User: The target is a DUF5655 domain-containing protein from Eubacteriales.

Target sequence: MDVLRFFDRRPRELELYQAFAAKVLAARPDTHIRVLKSQITLENRHGFAFVSLPRRKVGEPSVVVSIGLPYRISSPRIWMAVEPYPNRWTHHLLLSDETQLDAELMGWITEAAAFAAAK

Starting minibinder: SKYNVDEEDLDQFKGAFIPLMDEYSPDSPEMIEALVSLEEQYGPEVMGKAIAEMIKDFEGEELAAIREIARRRSKKSPSFKKALEEFLRE

Here is the predicted structure of the unmutated complex.
């Protein structure tokens, strides 16, 4: 499976993913990317971020970015958060525009990458 | 399938679960605790469908890990086992 097939007939979602991935790789060039049937994994020693497609209508072309942190982010940008066990939070964000790839999001990605690397 | 599984719950389950697979072996206390908690949060039907889909999506060592996780959880949760078997037949 490759990125083009993952985003088949979804050109806007592909652009959003490529912008996201380019920023992550620029900051963290040792990031490894695995493309699965239903999601894309960005990893160092472990997966620290995931990209998937929304399965329900969200109003405009978007991708879902998911990140793991040892705490819950308190921000309206967090679409949903799940704590499968204490001090382990998976956050889901919608990415619909490149301006959302800002210092705040990239800061959370940096924290998630450090958390994954320390395991 | 007669199960009415919310697609958003399915995506959330997968997004929470896959990072755990990177962190923990199928038999670790952390994985076991997380699966109990995720089943409580989403229900056995969401978990069953999510894992059935991941069995179709993953290969190699990752597939082996998912199958072992499913086998272990099925011993502890008859509801999950029933849902998983139903979705695997689809």
């Amino acid at each position: 499976m490759d990125v083009l097939r993952f985003f088949d007939r979804r050109p806007r979602e592909l652009e959003l993913y490529q912008a996201f991935a380019a920023k992550v790789l620029a900051a963290r060039p040792d990031t490894h990317i695995r493309v699965l049937k239903s999601q894309i994994t960005l990893e160092n020693r472990h997966g620290f971020a995931f990209v998937s497609l929304p399965r329900r209508k969200v109003g405009e072309p978007s991708v879902v970015v998911s990140i793991g942190l040892p705490y819950r982010i308190s921000s309206p940008r967090i679409w949903m958060a799940v704590e499968p066990y204490p001090n382990r939070w998976t956050h889901h964000l919608l990415l619909s525009d490149e301006t959302q790839l800002d210092a705040e999001l990239m800061g959370w990605i940096t924290e998630a990458a450090a958390f994954a690397a320390a395991k | 399938s007669k199960y009415n599984v919310d697609e958003e719950d399915l995506d959330q389950f997968k997004g929470a679960f896959i990072p755990l697979m990177d962190e923990y072996s199928p038999d670790s206390p952390e994985m076991i605790e997380a699966l109990v908690s995720l089943e409580e949060q989403y229900g056995p039907e969401v978990m069953g469908k999510a894992i059935a889909e991941m069995i179709k999506d993953f290969e190699g060592e990752e597939l082996a890990a998912i199958r072992e996780i499913a086998r272990r959880r099925s011993k502890k949760s008859p509801s999950f086992k029933k849902a998983l078997e139903e979705f695997l037949r689809e």

Expert: Every structure here is a computed model, and every verdict on binding is a prediction drawn from it, not a measurement.

User: What does D22G in the binder's first helix do?

Expert: The modelled interface improves greatly. D22 forms a salt bridge with target R34 and hydrogen bonds to H46 and G47, but sits near the negative E43. With glycine, the pose shifts and a backbone hydrogen bond to R34 replaces those contacts. Relief of charge repulsion and crowding may explain the gain. This becomes the running best.

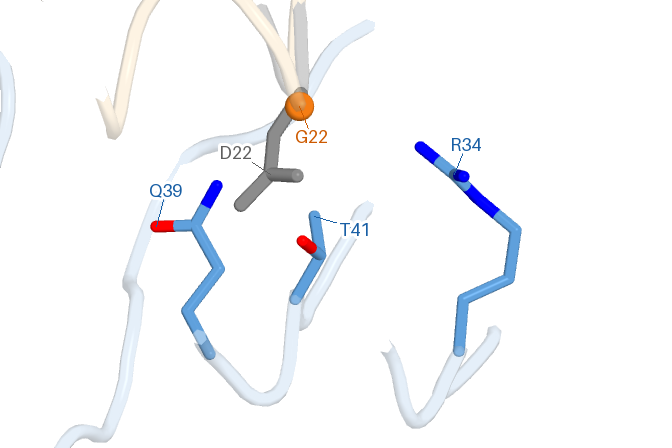
D22G near target R34, Q39 and T41, with the old binder laid onto the new pose (old side chain gray, new orange, target blue). Throughout, dashed lines are the polar contacts of just the one model drawn; the description keeps to bonds found in a majority of the models.

User: What about adding the loop mutations S25G and F58L?

Expert: The pair is predicted to boost binding. Position 25 has no stable target contact either way, while L58 rests against target K37 where F58 met S38. Binder E59 also gains a salt bridge with target R5. Neither mutation can be credited alone, and both join the running best.

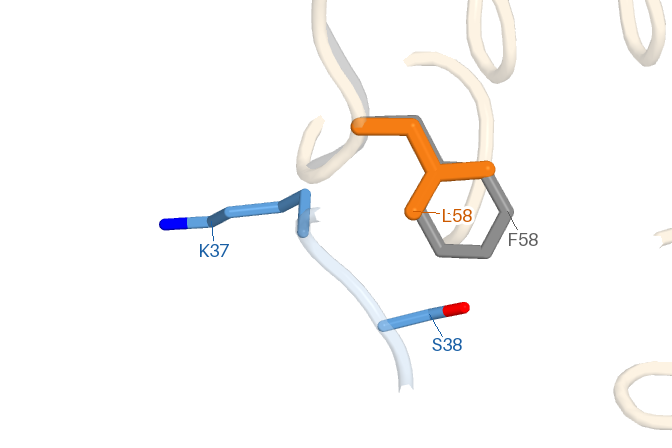
F58L with target K37 and S38.

User: And Y24F, in the loop after helix 1?

Expert: The modelled interface deteriorates sharply. Y24 touches target H46 and Y85 and hydrogen-bonds to Y85 and K119. Phenylalanine lacks the hydroxyl and keeps only the packing on Y85. Backbone hydrogen bonds from helix 1 to target R34, Q39 and R55 also vanish, so in this setting the hydroxyl may help seat the helix.

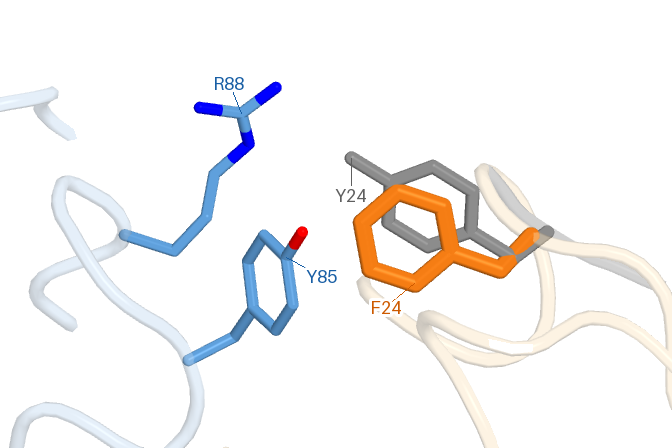
Y24F with target Y85 and R88, the old binder laid onto the new pose.

User: How do E30F and L38A in helix 2 fare?

Expert: They are predicted to diminish binding greatly. F30 lies against target Y85 as the glutamate did, but A38 no longer reaches target P84. Losing that hydrophobic contact is a plausible cause, though the phenylalanine could contribute.

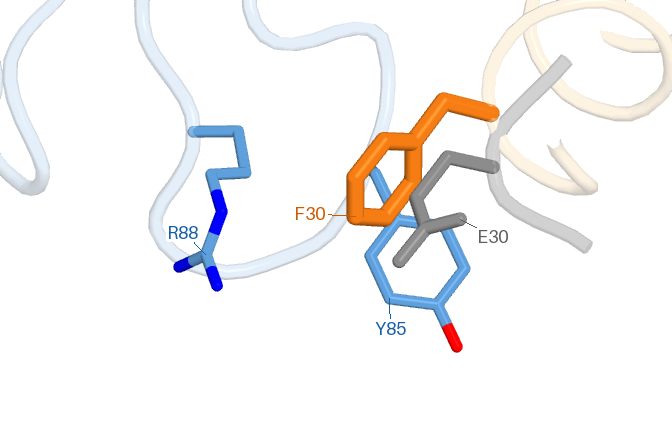
E30F with target Y85 and R88, the old binder laid onto the new pose.

User: What happens with E23Q and A34E?

Expert: The modelled interface deteriorates so far that no reliable pose emerges. In the running best, E23 forms salt bridges with target R88 and K119, and A34 sits against target P84. Neutralizing the first or putting a larger, charged group at the second could each be responsible.

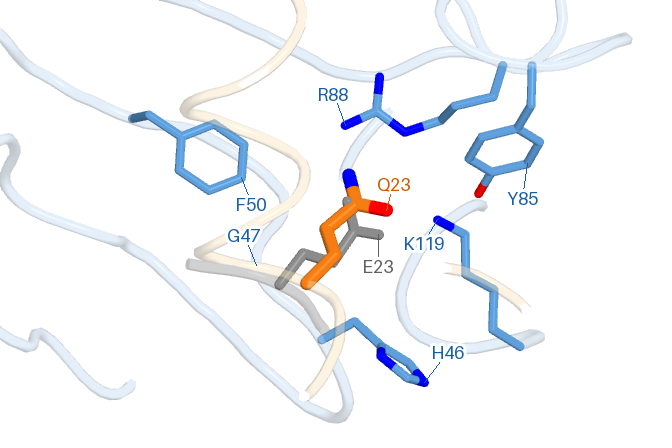
E23Q with target H46, G47, F50, Y85, R88 and K119, the variant laid onto the earlier pose.

User: And I18L in helix 1?

Expert: Predicted binding is essentially unchanged. The side chain's packing moves from target Q39 to S38, while the backbone hydrogen bond to Q39 persists. Either isomer seems to fit, and the running best keeps isoleucine.

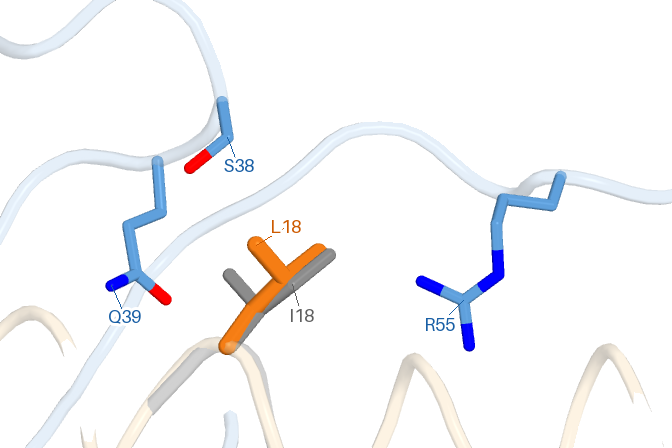
I18L with target S38, Q39 and R55.

User: What do E23L and E33D do?

Expert: Predicted binding diminishes steeply. L23 still touches target H46 but cannot form salt bridges with R88 and K119, and the shorter D33 loses target Y85. The missing charge at 23 is a likely cause, although this step does not isolate it.

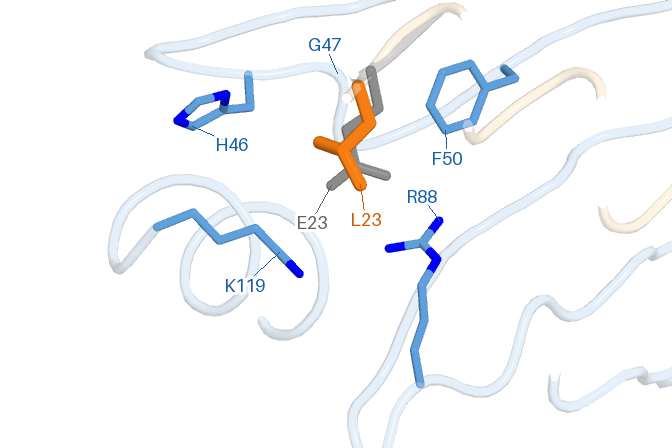
E23L with target H46, G47, F50, R88 and K119.

User: How about G15A with E33R?

Expert: The modelled interface holds steady. A15 keeps the backbone hydrogen bond to target H92 and adds packing there. R33 lies against target Y85 as E33 did, suggesting that reach matters more than charge. Neither is carried forward.

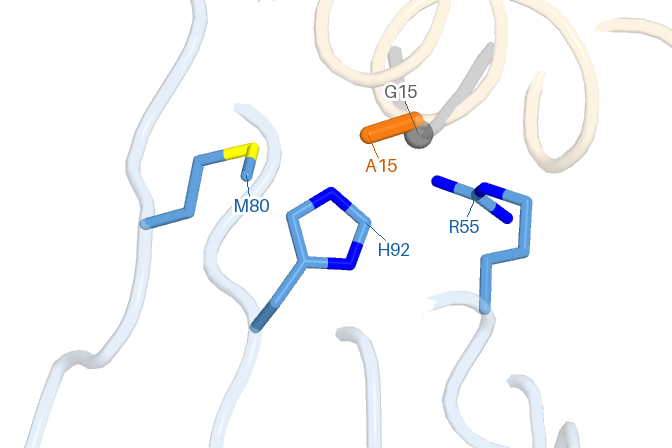
G15A with target R55, M80 and H92.

User: And K14Q with E59F?

Expert: There is little predicted change. In helix 1, Q14 only grazes target R55, which the lysine rested against. In the loop, F59 keeps contact with target K37 but loses the salt bridge to R5, which appears dispensable. The running best stands.

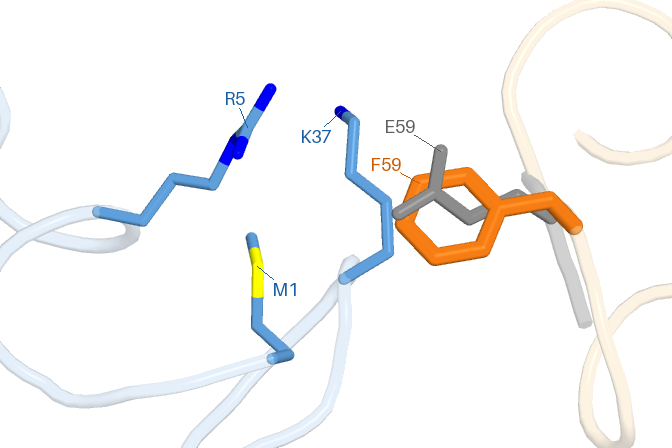
E59F with target M1, R5 and K37.

User: What comes of Q12H and E23D?

Expert: The modelled interface neither improves nor deteriorates. H12 adds target V82 to the contact with M80. D23 loses the bridge to target R88 but keeps the one to K119, and hydrogen-bonds to H46 and the G47 backbone. A shorter acid seems adequate, though neither mutation is kept.

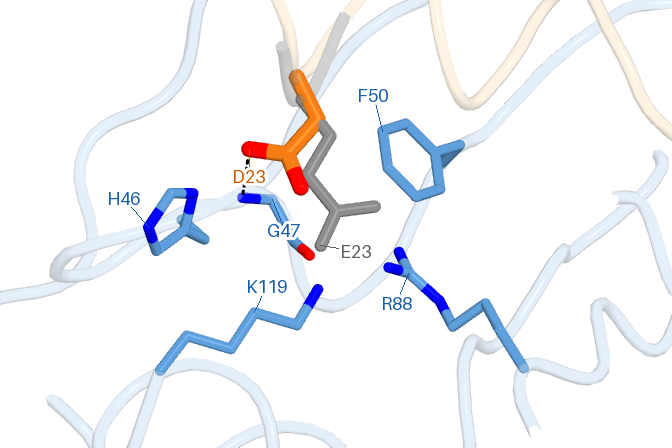
E23D with target H46, G47, F50, R88 and K119.

User: What about L20M and E59G?

Expert: Predicted binding stays level. M20, in helix 1, covers target Y85 as well as the P84 that leucine touched. G59 gives up target R5 and K37, again suggesting that this loop side chain adds little. The running best is unchanged.

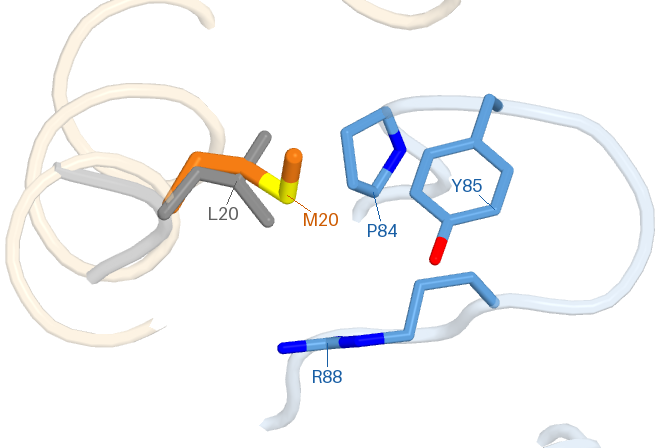
L20M with target P84, Y85 and R88.

User: And A16G with E30D?

Expert: The modelled interface is much the same. A16 sits against target V82, whereas glycine only brushes V82, P84, T90 and H92. D30 stays on target Y85 and adds a hydrogen bond. The effects may be small or may cancel, and neither mutation is retained.

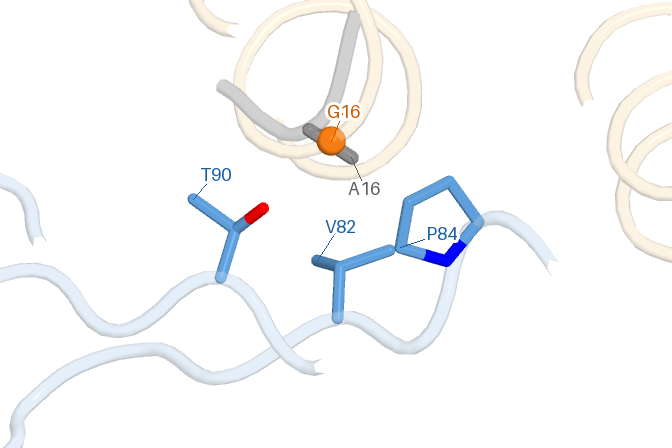
A16G with target V82, P84 and T90.

User: How do E59D and E62H turn out?

Expert: The modelled interface deteriorates drastically, leaving no trustworthy pose. In the running best, helix 4's E62 touches target L36 and hydrogen-bonds to the K37 and S38 backbones and the S38 side chain. Since E59's contacts have seemed expendable, disrupting this network is the likelier cause.

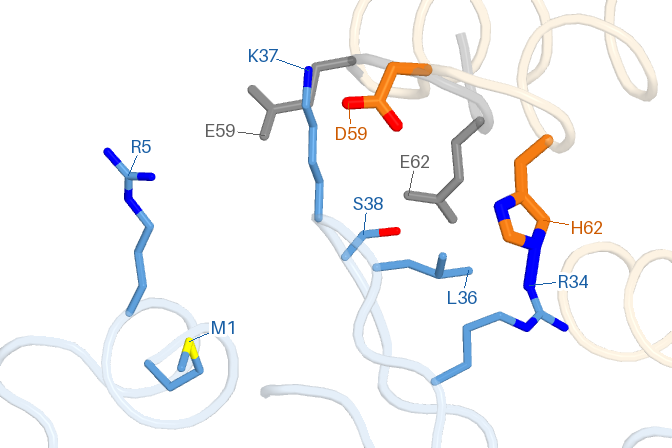
E62H and E59D with target M1, R5, R34, L36, K37 and S38.

User: What about E8Y with E62I?

Expert: Together they are predicted to diminish binding severely. In helix 1, Y8 trades a salt bridge with target R56 for packing. I62 still touches target L36, but its hydrocarbon side chain cannot hydrogen-bond to K37 or S38. Either loss could matter.

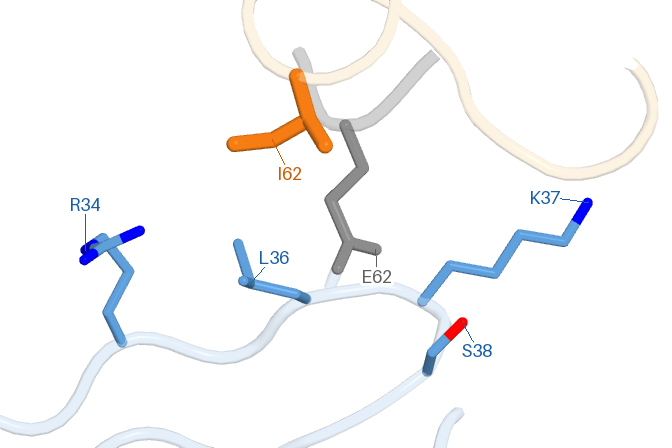
E62I with target R34, L36, K37 and S38.

User: And K14Y combined with Y24F?

Expert: The modelled interface improves, and both enter the running best. Y14 lies against target R55 as lysine did, but an aromatic ring can pair with arginine without charge repulsion. F24 touches only target H46, losing the hydrogen bonds to Y85 and K119, while binder L20 gains contact with Y85. Y24F alone was strongly unfavorable, so K14Y makes the difference between those two variants, though it is never tried by itself.

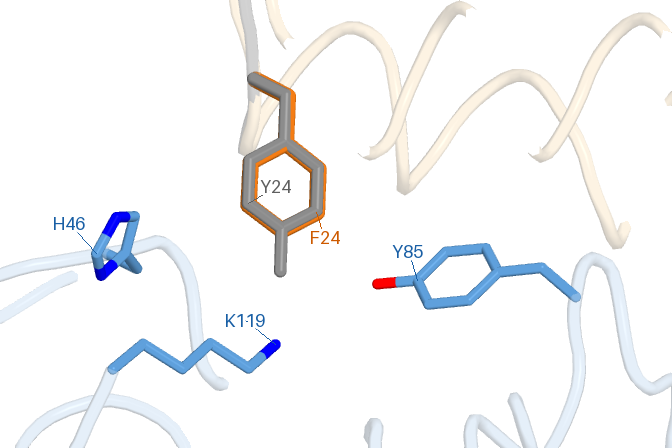
Y24F with target H46, Y85 and K119.

User: What does G15A do on its own?

Expert: It leaves predicted binding about where it was. The methyl group meets target M80 and H92, and the backbone hydrogen bond to H92 survives. There seems to be room for alanine but no net benefit, so glycine stays.

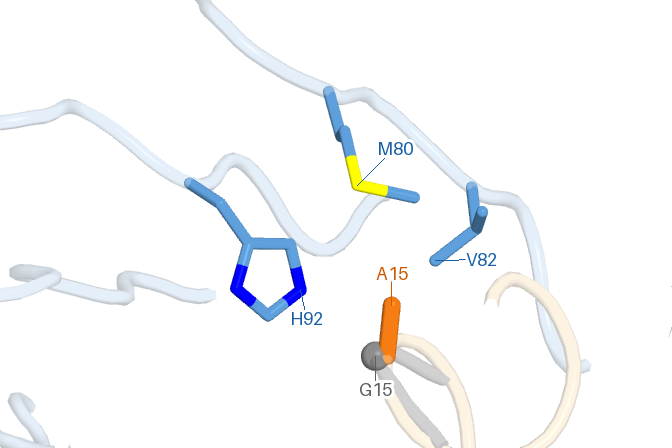
G15A with target M80, V82 and H92.

User: How about P19M and E62A?

Expert: This step is predicted to diminish binding. M19 keeps proline's contacts with target F50 and T90 and extends to S66 and I67, while binder G15 loses its hydrogen bond to target H92. A62 touches target K37 but loses the glutamate's hydrogen bonds. Either bulk at 19 or lost polarity at 62 may be to blame.

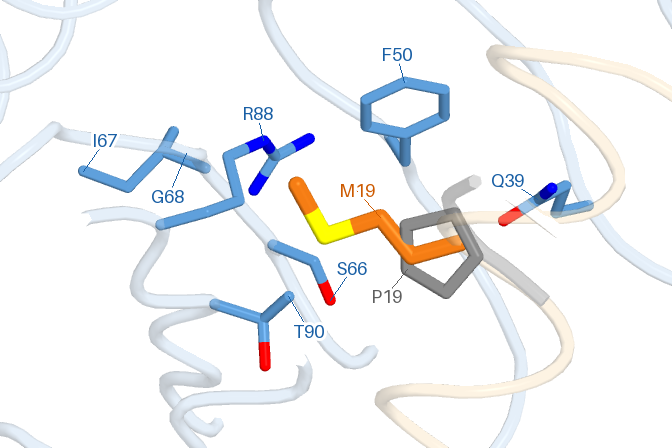
P19M with target Q39, F50, S66, I67, G68, R88 and T90.

User: And E59G with K82R?

Expert: The modelled interface barely changes. G59 drops the contact with target K37, and binder position 82, in helix 5, has no lasting target contact with either side chain. The running best stays as it is.

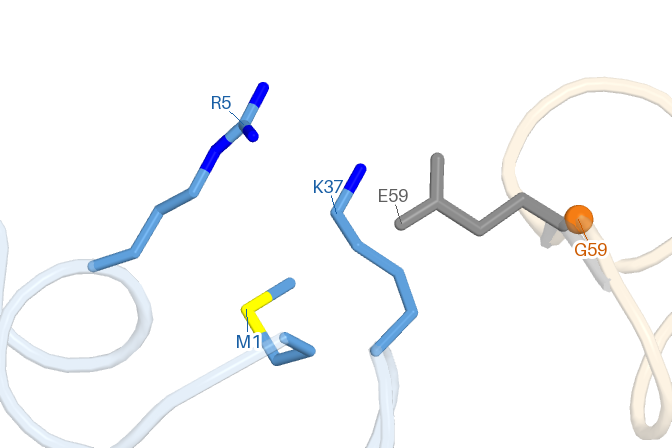
E59G with target M1, R5 and K37.

User: What do D11E and A16I in helix 1 do?

Expert: Binding is predicted to diminish substantially. D11 forms salt bridges with target R55 and R56, whereas E11 touches both but bridges only R55. I16 adds target P84 to the contact with V82, yet its branched bulk may crowd the helix. The two effects cannot be separated.

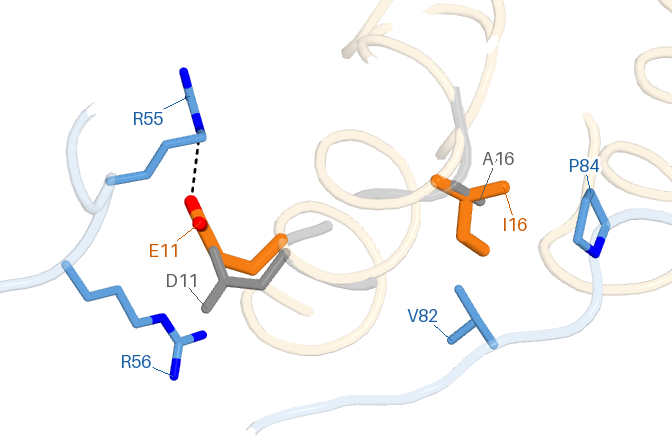
D11E and A16I with target R55, R56, V82 and P84.

User: Which design is best overall?

Expert: The one carrying K14Y, D22G, Y24F, S25G and F58L. Its modelled interface is confident and greatly improved over the start.

Final sequence: SKYNVDEEDLDQFYGAFIPLMGEFGPDSPEMIEALVSLEEQYGPEVMGKAIAEMIKDLEGEELAAIREIARRRSKKSPSFKKALEEFLRE

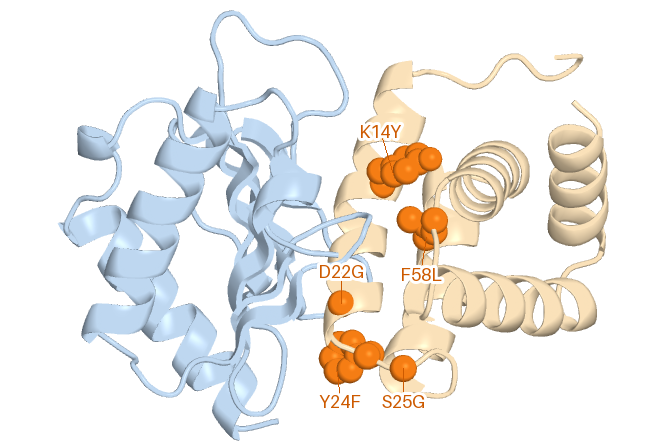
The final complex, with the target pale blue, the binder pale orange and side chains that differ from the start as orange spheres.

User: What does this target want from a binder?

Expert: The predictions favor a closely seated helix 1, with small residues at binder positions 15 and 16 against target H92 and V82, proline at 19 on F50 and T90, and glycine at 22 beside R34, the clearest single gain. They favor acids facing the target's basic residues: D11 for R55 and R56, and E23 for R88 and K119. Tyrosine at 14 suits target R55, binder L20 and L38 cover target P84, and binder E62 hydrogen-bonds to the target's K37–S38 loop. Position 59 is fairly tolerant.

The predictions disfavor aspartate at 22, and Y24F without Y14. On the less certain evidence of paired mutations, they also argue against removing the acid at 23 or 62, enlarging 16, 19 or 34, and shrinking 38.